Researcher: The target is the replicative helicase inhibitor G39P N-terminal domain-containing protein: MDKAEVLDLLIEIKENYPQFDVSEENIDRHMKYLHDFPFEAARQNLQEHVRTGKWPPNIAEIRGNMGDQEARQREIDETQAYLRQREANRAKATLPPPGWKDGLLAKLRDS

The starting antibody Fv, with heavy (H:) and light (L:) chains each numbered sequentially, is: VH: QVQLVESGGGVVQPGRSLRLSCAASGFTLSNYGMHWVRQAPGKGLEWVAVIRYYGGKKYSVDSVKGRFTISRDNSKNTLFLQMNSLRAEDTAVYYCAKNLRPNMPHGAMDVWGQGTTVTVSS VL: QSVLTQPPSVSAAPGQKVTISCSGSSSLSSVNLISWYQQLPGTAPKLLIYDDDKRASGIPDRFSGSKSGTSTTLGITGLQTGDEADYYCGTYDVSTREDVFGGGTKLTVL

Predicted complex (target, then binder):
């Protein structure tokens, strides 16, 4: 999230929560902790927060669903690693005759 | 083509009212923050009012609060400025302008109309 | 309340470079984003630069914006007689929820 995107987010917070602190110090603090976070995800989290929250969101609430997204991606990556390992184990049980791979590698080198 | 065209300016006496219109084409007006900006003869730009894209929130400069009302008719794709209790100091060219980005609360004003002239004199 | 300060005038010869400064009062944050507008005589303002340093669509690269500390600058290189105009900086003041313009700078091309 760049500076313009952080300011857009903070303006939207201020529009919904007039008490929100828009001092230079607080803007800089949000820039420091949101530069690595996607704007559209933060804006979605803000819009969800506004439906039920009486107070301006803190940085953790702005990042909210990204933690869940990172956990889901980690689970997907782990599942893919498991499936690749399972496929590798099945392939060992049905390996082709020795020498087959050497011929294929020679053909690929000629491309 | 994106375009803004103001109308409704004229010469009026102090204390009277005018309603300015700004017809938008080439974009959906309700997706953007929309502004009125005025320029007195020989003077600089003065921001007057905005209507935000969401929630219809409105803000205006202190000198016009209680007298001027910004509004829009989304079905006609038209922005308005109702100017009541006009004063000599309200004499200016009035421009409407669009925020650069859709669905953002802030941004530079990328499209301006040609302006409409309001003269308040006795 | 919020004030953007510009020099009232600048001048340079055709082909030269000129800069126009814009600085906020103590009530404006140095993190506010500045836009720049050109107003040719008898015409509406035209957006040149937004978000401190980004050129609007169709604006030639001889127009540039930059920010250093609390000061934002419009740069114009290769000056042309057609660049003779009034130039305004503008910003959104998050604390007041109002837009504000600088007083304007008259560029004369000698």
């Amino acid at each position: 999230m760049d500076k313009a995107e952080v300011l857009d987010l903070l303006i939207e917070i201020k529009e919904n929560y007039p008490q929100f602190d828009v001092s230079e110090e607080n803007i800089d603090r949000h820039m420091k902790y949101l530069h690595d976070f996607p704007f559209e995800a933060a804006r979605q989290n803000l819009q969800e927060h506004v439906r039920t929250g009486k107070w301006p969101p803190n940085i953790a609430e702005i990042r909210g669903n990204m933690g869940d997204q990172e956990a889901r991606q980690r689970e997907i990556d782990e599942t893919q690693a498991y499936l690749r390992q399972r496929e590798a184990n099945r392939a060992k049980a049905t390996l082709p005759p020795p020498g087959w791979k050497d011929g294929l590698l020679a053909k690929l080198r000629d491309s | 083509q994106v375009q803004l065209v103001e109308s409704g300016g004229g010469v009026v006496q102090p204390g009277r009212s005018l309603r300015l219109s700004c017809a938008a084409s080439g974009f959906t007006l309700s997706n953007y923050g929309m502004h009125w900006v005025r320029q007195a003869p020989g003077k600089g730009l003065e921001w007057v009012a905005v209507i935000r894209y969401y929630g219809g929130k409105k803000y205006s400069v202190d000198s016009v609060k209680g007298r001027f009302t910004i509004s829009r008719d989304n079905s006609k794709n038209t922005l308005f400025l109702q100017m009541n209790s006009l004063r000599a100091e309200d004499t200016a060219v009035y421009y409407c302008a669009k925020n650069l980005r859709p669905n953002m609360p802030h941004g530079a004003m990328d499209v301006w109309g040609q302006g409409t002239t309001v003269t308040v004199s006795s | 309340q919020s004030v953007l300060t510009q020099p009232p005038s600048v001048s340079a010869a055709p082909g030269q470079k000129v800069t126009i400064s814009c600085s906020g009062s103590s009530s404006l944050s140095s993190v506010n984003l500045i836009s720049w507008y050109q107003q040719l005589p008898g015409t509406a303002p035209k957006l040149l630069i937004y978000d401190d340093d980004k050129r609007a669509s169709g604006i030639p690269d001889r127009f540039s914006g930059s920010k250093s500390g609390t000061s934002t600058t419009l740069g114009i290189t290769g000056l042309q007689t057609g660049d003779e105009a009034d130039y305004y900086c503008g910003t959104y003041d998050v604390s007041t929820r109002e837009d504000v313009f600088g007083g304007g700078t008259k560029l004369t091309v000698l």

Modeller: All structures and binding outcomes here are computed, not measured.

Researcher: Does the H:Y54K+L:D52Y+L:Y92I mutant enhance binding to the target?

Modeller: No, it reduces predicted binding. In the parent sequence, L:Y92 in CDR-L3 rests against target I11, while H:Y54 in CDR-H2 grazes target E12 and E15, and L:D52 in CDR-L2 grazes target K3. Losing the aromatic contact with I11 may matter, but the mutant has no reliable placement, and no single mutation can be blamed.

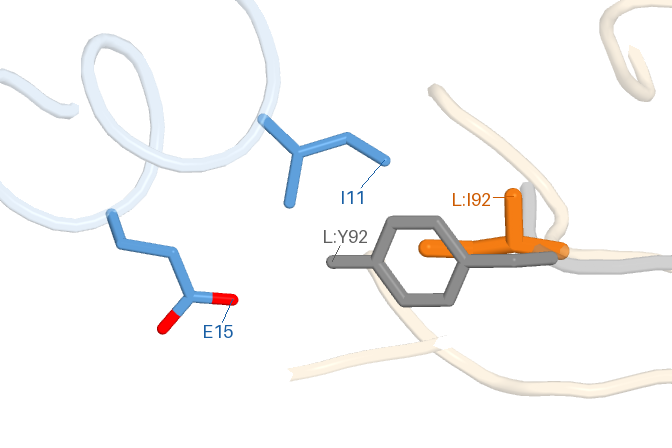
L:Y92I is overlaid on the parent pose near target I11 and E15, with the old side chain gray, the new one orange and target residues blue. The close-ups each come from a single predicted structure, whose polar contacts are dashed; the text goes by what most predictions agree on, which may be fewer bonds.

Researcher: Does L:V94E make this binder stickier?

Modeller: No, it is predicted to be less sticky. This CDR-L3 valine nestles against target I11, K14 and V22. The glutamate's contacts are uncertain, but a charge probably suits this largely nonpolar patch poorly, even with a lysine nearby.

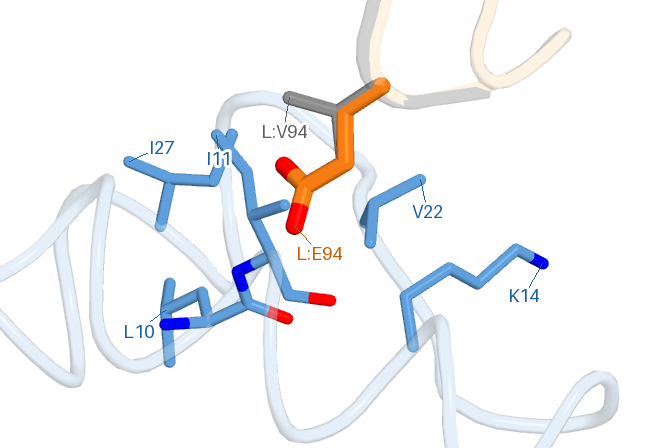
L:V94E is overlaid on the parent pose among target L10, I11, K14, V22 and I27.

Researcher: Is the interaction likely to be reinforced by L:L33D?

Modeller: No, the prediction is that it is undermined. The CDR-L1 leucine lies against the target's helical residues K3, A4 and L7. No dependable pose emerges with aspartate, which presumably gives up that hydrophobic packing and is costly to strip of water.

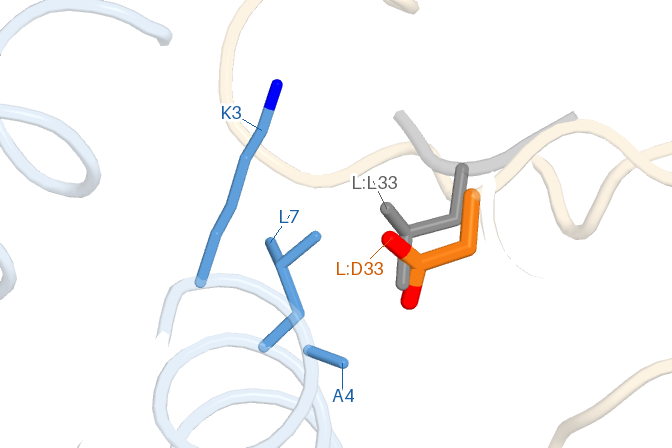
L:L33D is overlaid on the parent pose beside target K3, A4 and L7.

Researcher: Is the binder worse than the parent sequence after L:V31E?

Modeller: Yes, it is expected to bind worse. This CDR-L1 valine contacts target K3, E24 and I27. Where glutamate would settle is unclear, but it may be repelled by E24 and make a poor partner for I27.

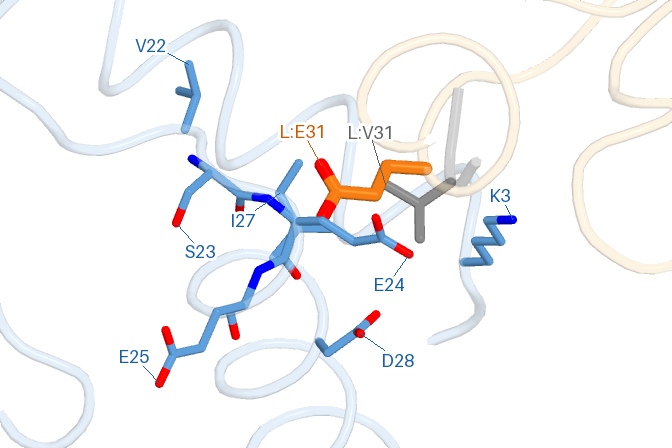
L:V31E is overlaid on the parent pose near target K3, E24, I27 and D28.

Researcher: Give me a call on L:S29Y: keep, cut, or indifferent?

Modeller: Indifferent; predicted binding is flat, so serine stays. This CDR-L1 residue only brushes target E24. The tyrosine mutant cannot be placed with confidence, so contacts do not explain why the larger ring is tolerated.

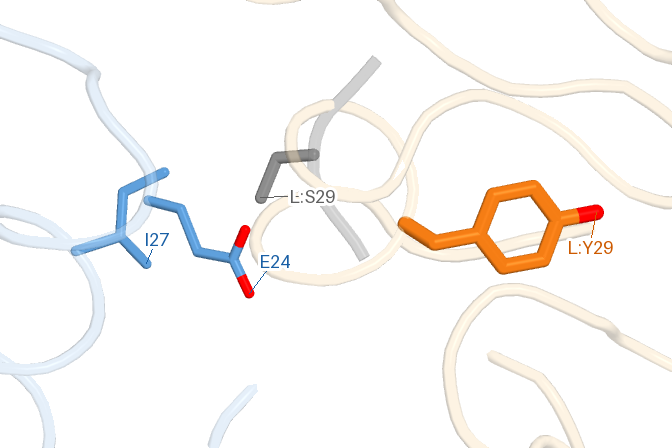
L:S29Y is overlaid on the parent pose near target E24 and I27.

Researcher: In what direction, if any, would H:Y54G move binding?

Modeller: No direction; computed binding stays about level. The tyrosine only skims target E12 and E15, and glycine makes no lasting contact, suggesting that the ring contributes little. The starting design remains the parent sequence.

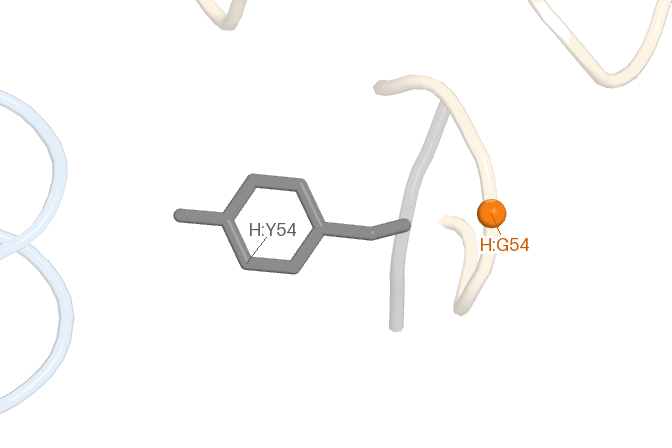
H:Y54G is shown with the parent overlaid on the mutant pose and no target residue close enough to draw.

Researcher: Does the L:R97F mutant enhance binding?

Modeller: Yes, it greatly enhances predicted binding and becomes the parent sequence. The CDR-L3 arginine hydrogen-bonds to the backbone of target K14 but brings its positive charge close to that lysine. Phenylalanine instead packs against target I11, K14 and E15, so the gain plausibly comes from exchanging repulsion for nonpolar contact.

Elsewhere, H:H106 gains packing against target A4 and L7 and a hydrogen bond to the A4 backbone. Hydrogen bonds from H:Y53 to target R43 and from H:K57 to the target E15 backbone disappear, as does the contact of H:M104 with target F39.

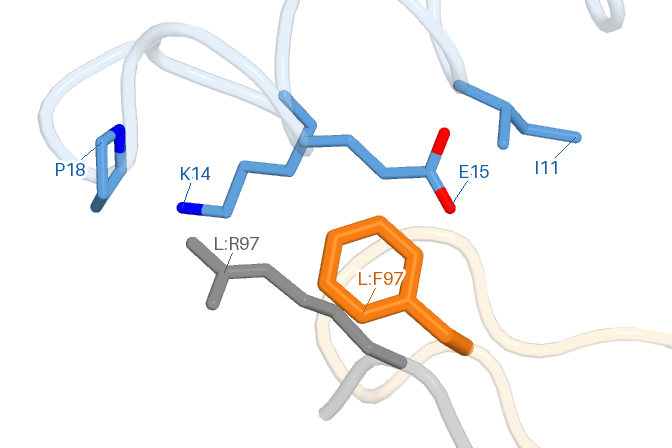
L:R97F is shown with target I11, K14, E15 and P18.

Researcher: Does H:P105L make the binder stickier?

Modeller: Yes, it is modelled as stickier, and the mutation carries forward. The CDR-H3 proline sits against target D8 and I11. Leucine keeps those contacts, reaches target E12 and hydrogen-bonds through its backbone to D8. Unlike proline, it has a backbone NH to donate, which may help alongside its longer reach. Nearby, H:R101 gains salt bridges to target D2 and E5 and packs against E5.

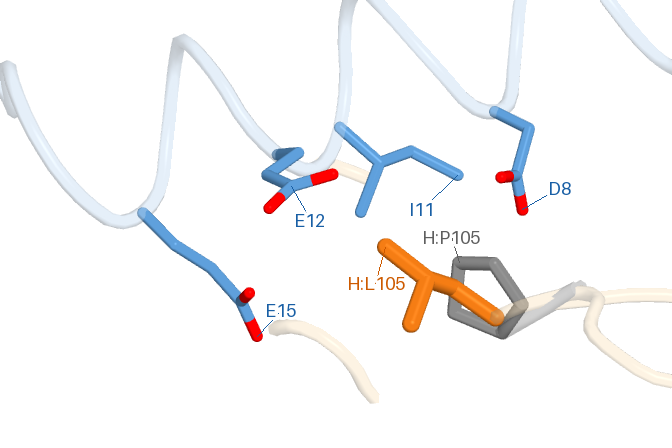
H:P105L is shown near target D8, I11, E12 and E15, with the parent overlaid on the mutant pose.

Researcher: Is L:S30E likely to reinforce the interaction?

Modeller: No, it is predicted to leave it much as is, and the parent sequence stands. The CDR-L1 serine hydrogen-bonds to target E24. Glutamate packs against E24 but puts like charges together, so the effects may offset each other.

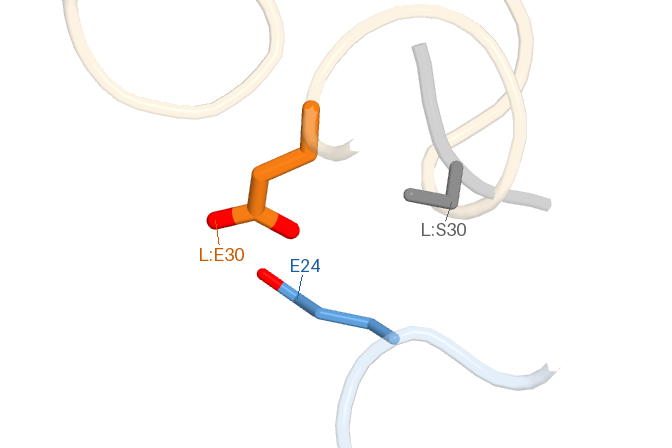
L:S30E is shown beside target E24, with the parent overlaid on the mutant pose.

Researcher: Is the binder worse than the parent sequence after L:S30Y+L:V94E+L:F97N?

Modeller: Yes, its predicted binding is far worse, with no trustworthy pose. The mutations replace the serine bonded to target E24, the valine against target I11 and V22, and the phenylalanine against target I11, K14 and E15. Making the CDR-L3 contacts polar is a plausible cause, consistent with L:V94E alone, though the individual shares cannot be separated.

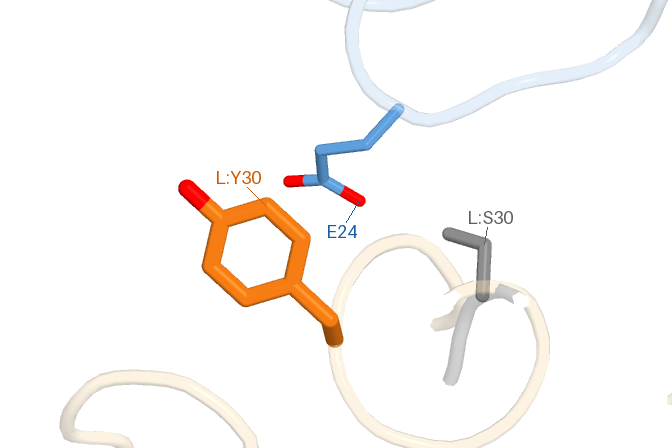
L:S30Y is overlaid on the parent pose beside target E24.

Researcher: What is your call on L:V94D: keep, cut, or indifferent?

Modeller: Cut; computed binding worsens sharply. Valine covers target I11 and V22, whereas the aspartate mutant finds no convincing position. Both acidic replacements fare badly here, which suggests that this patch needs a hydrophobic partner.

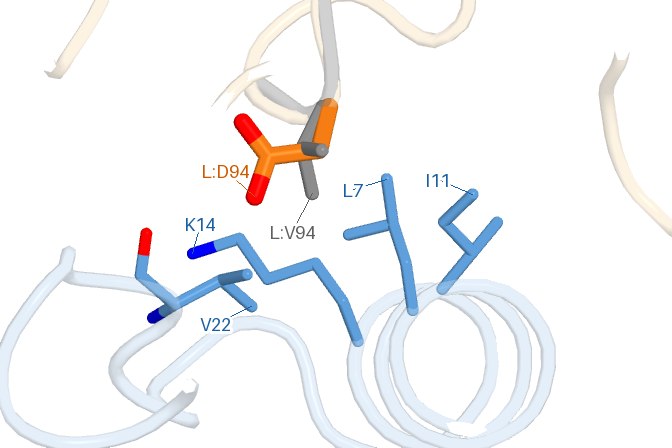
L:V94D is overlaid on the parent pose among target L7, I11, K14 and V22.

Researcher: Which way, if any, would L:S30T move binding?

Modeller: Neither way; it is expected to stay put, and serine is retained. Threonine keeps a hydroxyl but makes only glancing contact with target E24, losing serine's hydrogen bond. As with L:S30E, that bond appears dispensable.

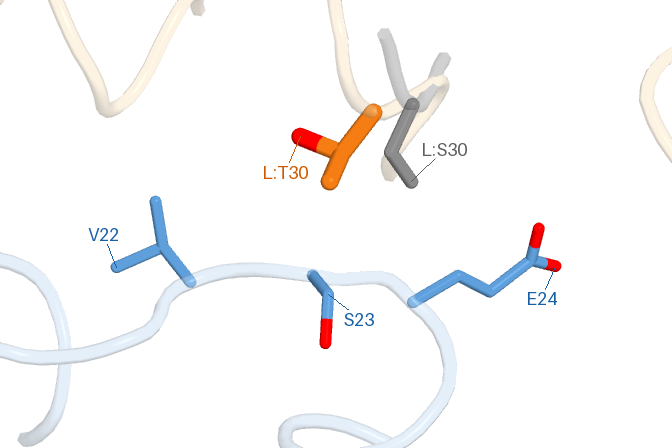
L:S30T is shown with target V22, S23 and E24.

Researcher: Does the H:N99L+H:M104F+L:V94I mutant enhance binding?

Modeller: Yes, it enhances predicted binding, and all three mutations enter the parent sequence. L:I94 keeps valine's contacts with target I11 and V22 and adds L10. In CDR-H3, H:F104 meets target A4, E5, D8 and F39, as methionine does in the preceding parent, while neither asparagine nor leucine at H:99 steadily touches the target.

H:H106 and L:S30 gain backbone hydrogen bonds to target D8 and K3 respectively, and H:R101 loses its salt bridge to target D2. Fuller hydrophobic packing may explain the gain, but no mutation can take individual credit.

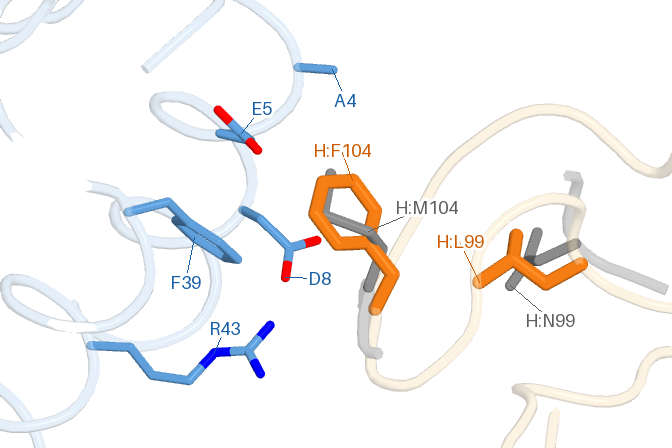
H:M104F and H:N99L are shown with target A4, E5, D8, F39 and R43.

Researcher: Does L:V31F make the binder stickier?

Modeller: No, it is modelled as about equally sticky, so valine stays. Valine packs against target E24 and I27 and makes a backbone hydrogen bond to target K3. Phenylalanine spreads across target K3, E24, I27, D28 and M31 but loses that bond, perhaps cancelling the benefit of wider contact.

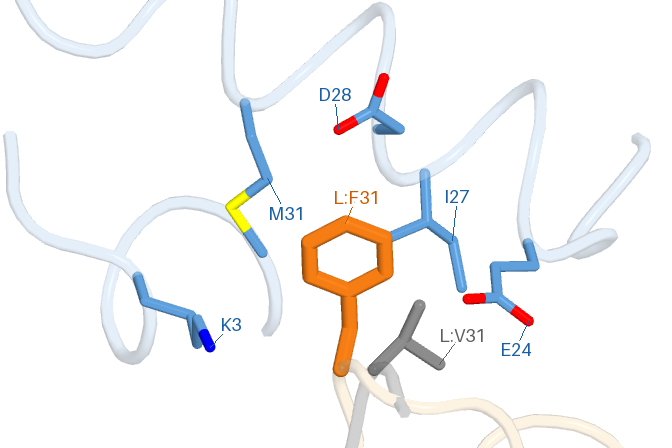
L:V31F is shown with target K3, E24, I27, D28 and M31.

Researcher: Which design is best overall?

Modeller: The one carrying H:N99L+H:M104F+H:P105L+L:V94I+L:R97F, which has a confidently modelled interface and is predicted to bind far better than the start: VH: QVQLVESGGGVVQPGRSLRLSCAASGFTLSNYGMHWVRQAPGKGLEWVAVIRYYGGKKYSVDSVKGRFTISRDNSKNTLFLQMNSLRAEDTAVYYCAKLLRPNFLHGAMDVWGQGTTVTVSS VL: QSVLTQPPSVSAAPGQKVTISCSGSSSLSSVNLISWYQQLPGTAPKLLIYDDDKRASGIPDRFSGSKSGTSTTLGITGLQTGDEADYYCGTYDISTFEDVFGGGTKLTVL

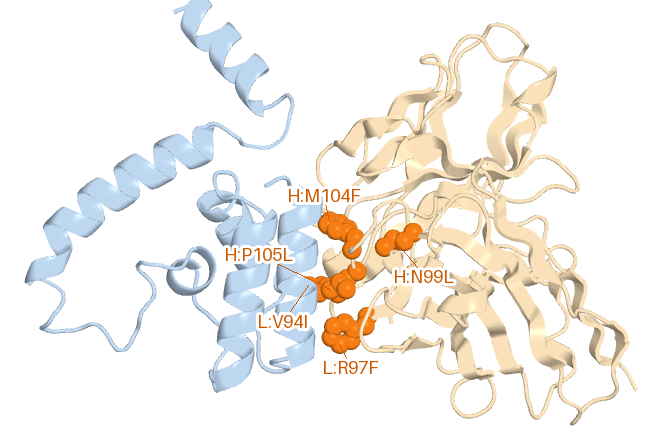
The final complex is shown with the target pale blue, the binder pale orange and side chains that differ from the start as orange spheres.

Researcher: What does this target want from a binder?

Modeller: The predictions favor hydrophobic side chains around target I11, most clearly phenylalanine at L:97 and leucine at H:105, alongside L:Y92 and valine or isoleucine at L:94. They also favor keeping L:31 and L:33 nonpolar, facing target I27 and L7 respectively.

In the favored design, H:F104 and H:H106 cover target A4 and D8. Polar contacts link H:R52 and H:Y59 to target E15, H:R101 to target E5 and the H:N103 backbone to target R43, although none is tested separately.

The predictions argue against acidic residues at L:31, L:33 and L:94, and against arginine at L:97 beside target K14. Extra bulk at L:29, L:30 or L:31 brings no expected gain.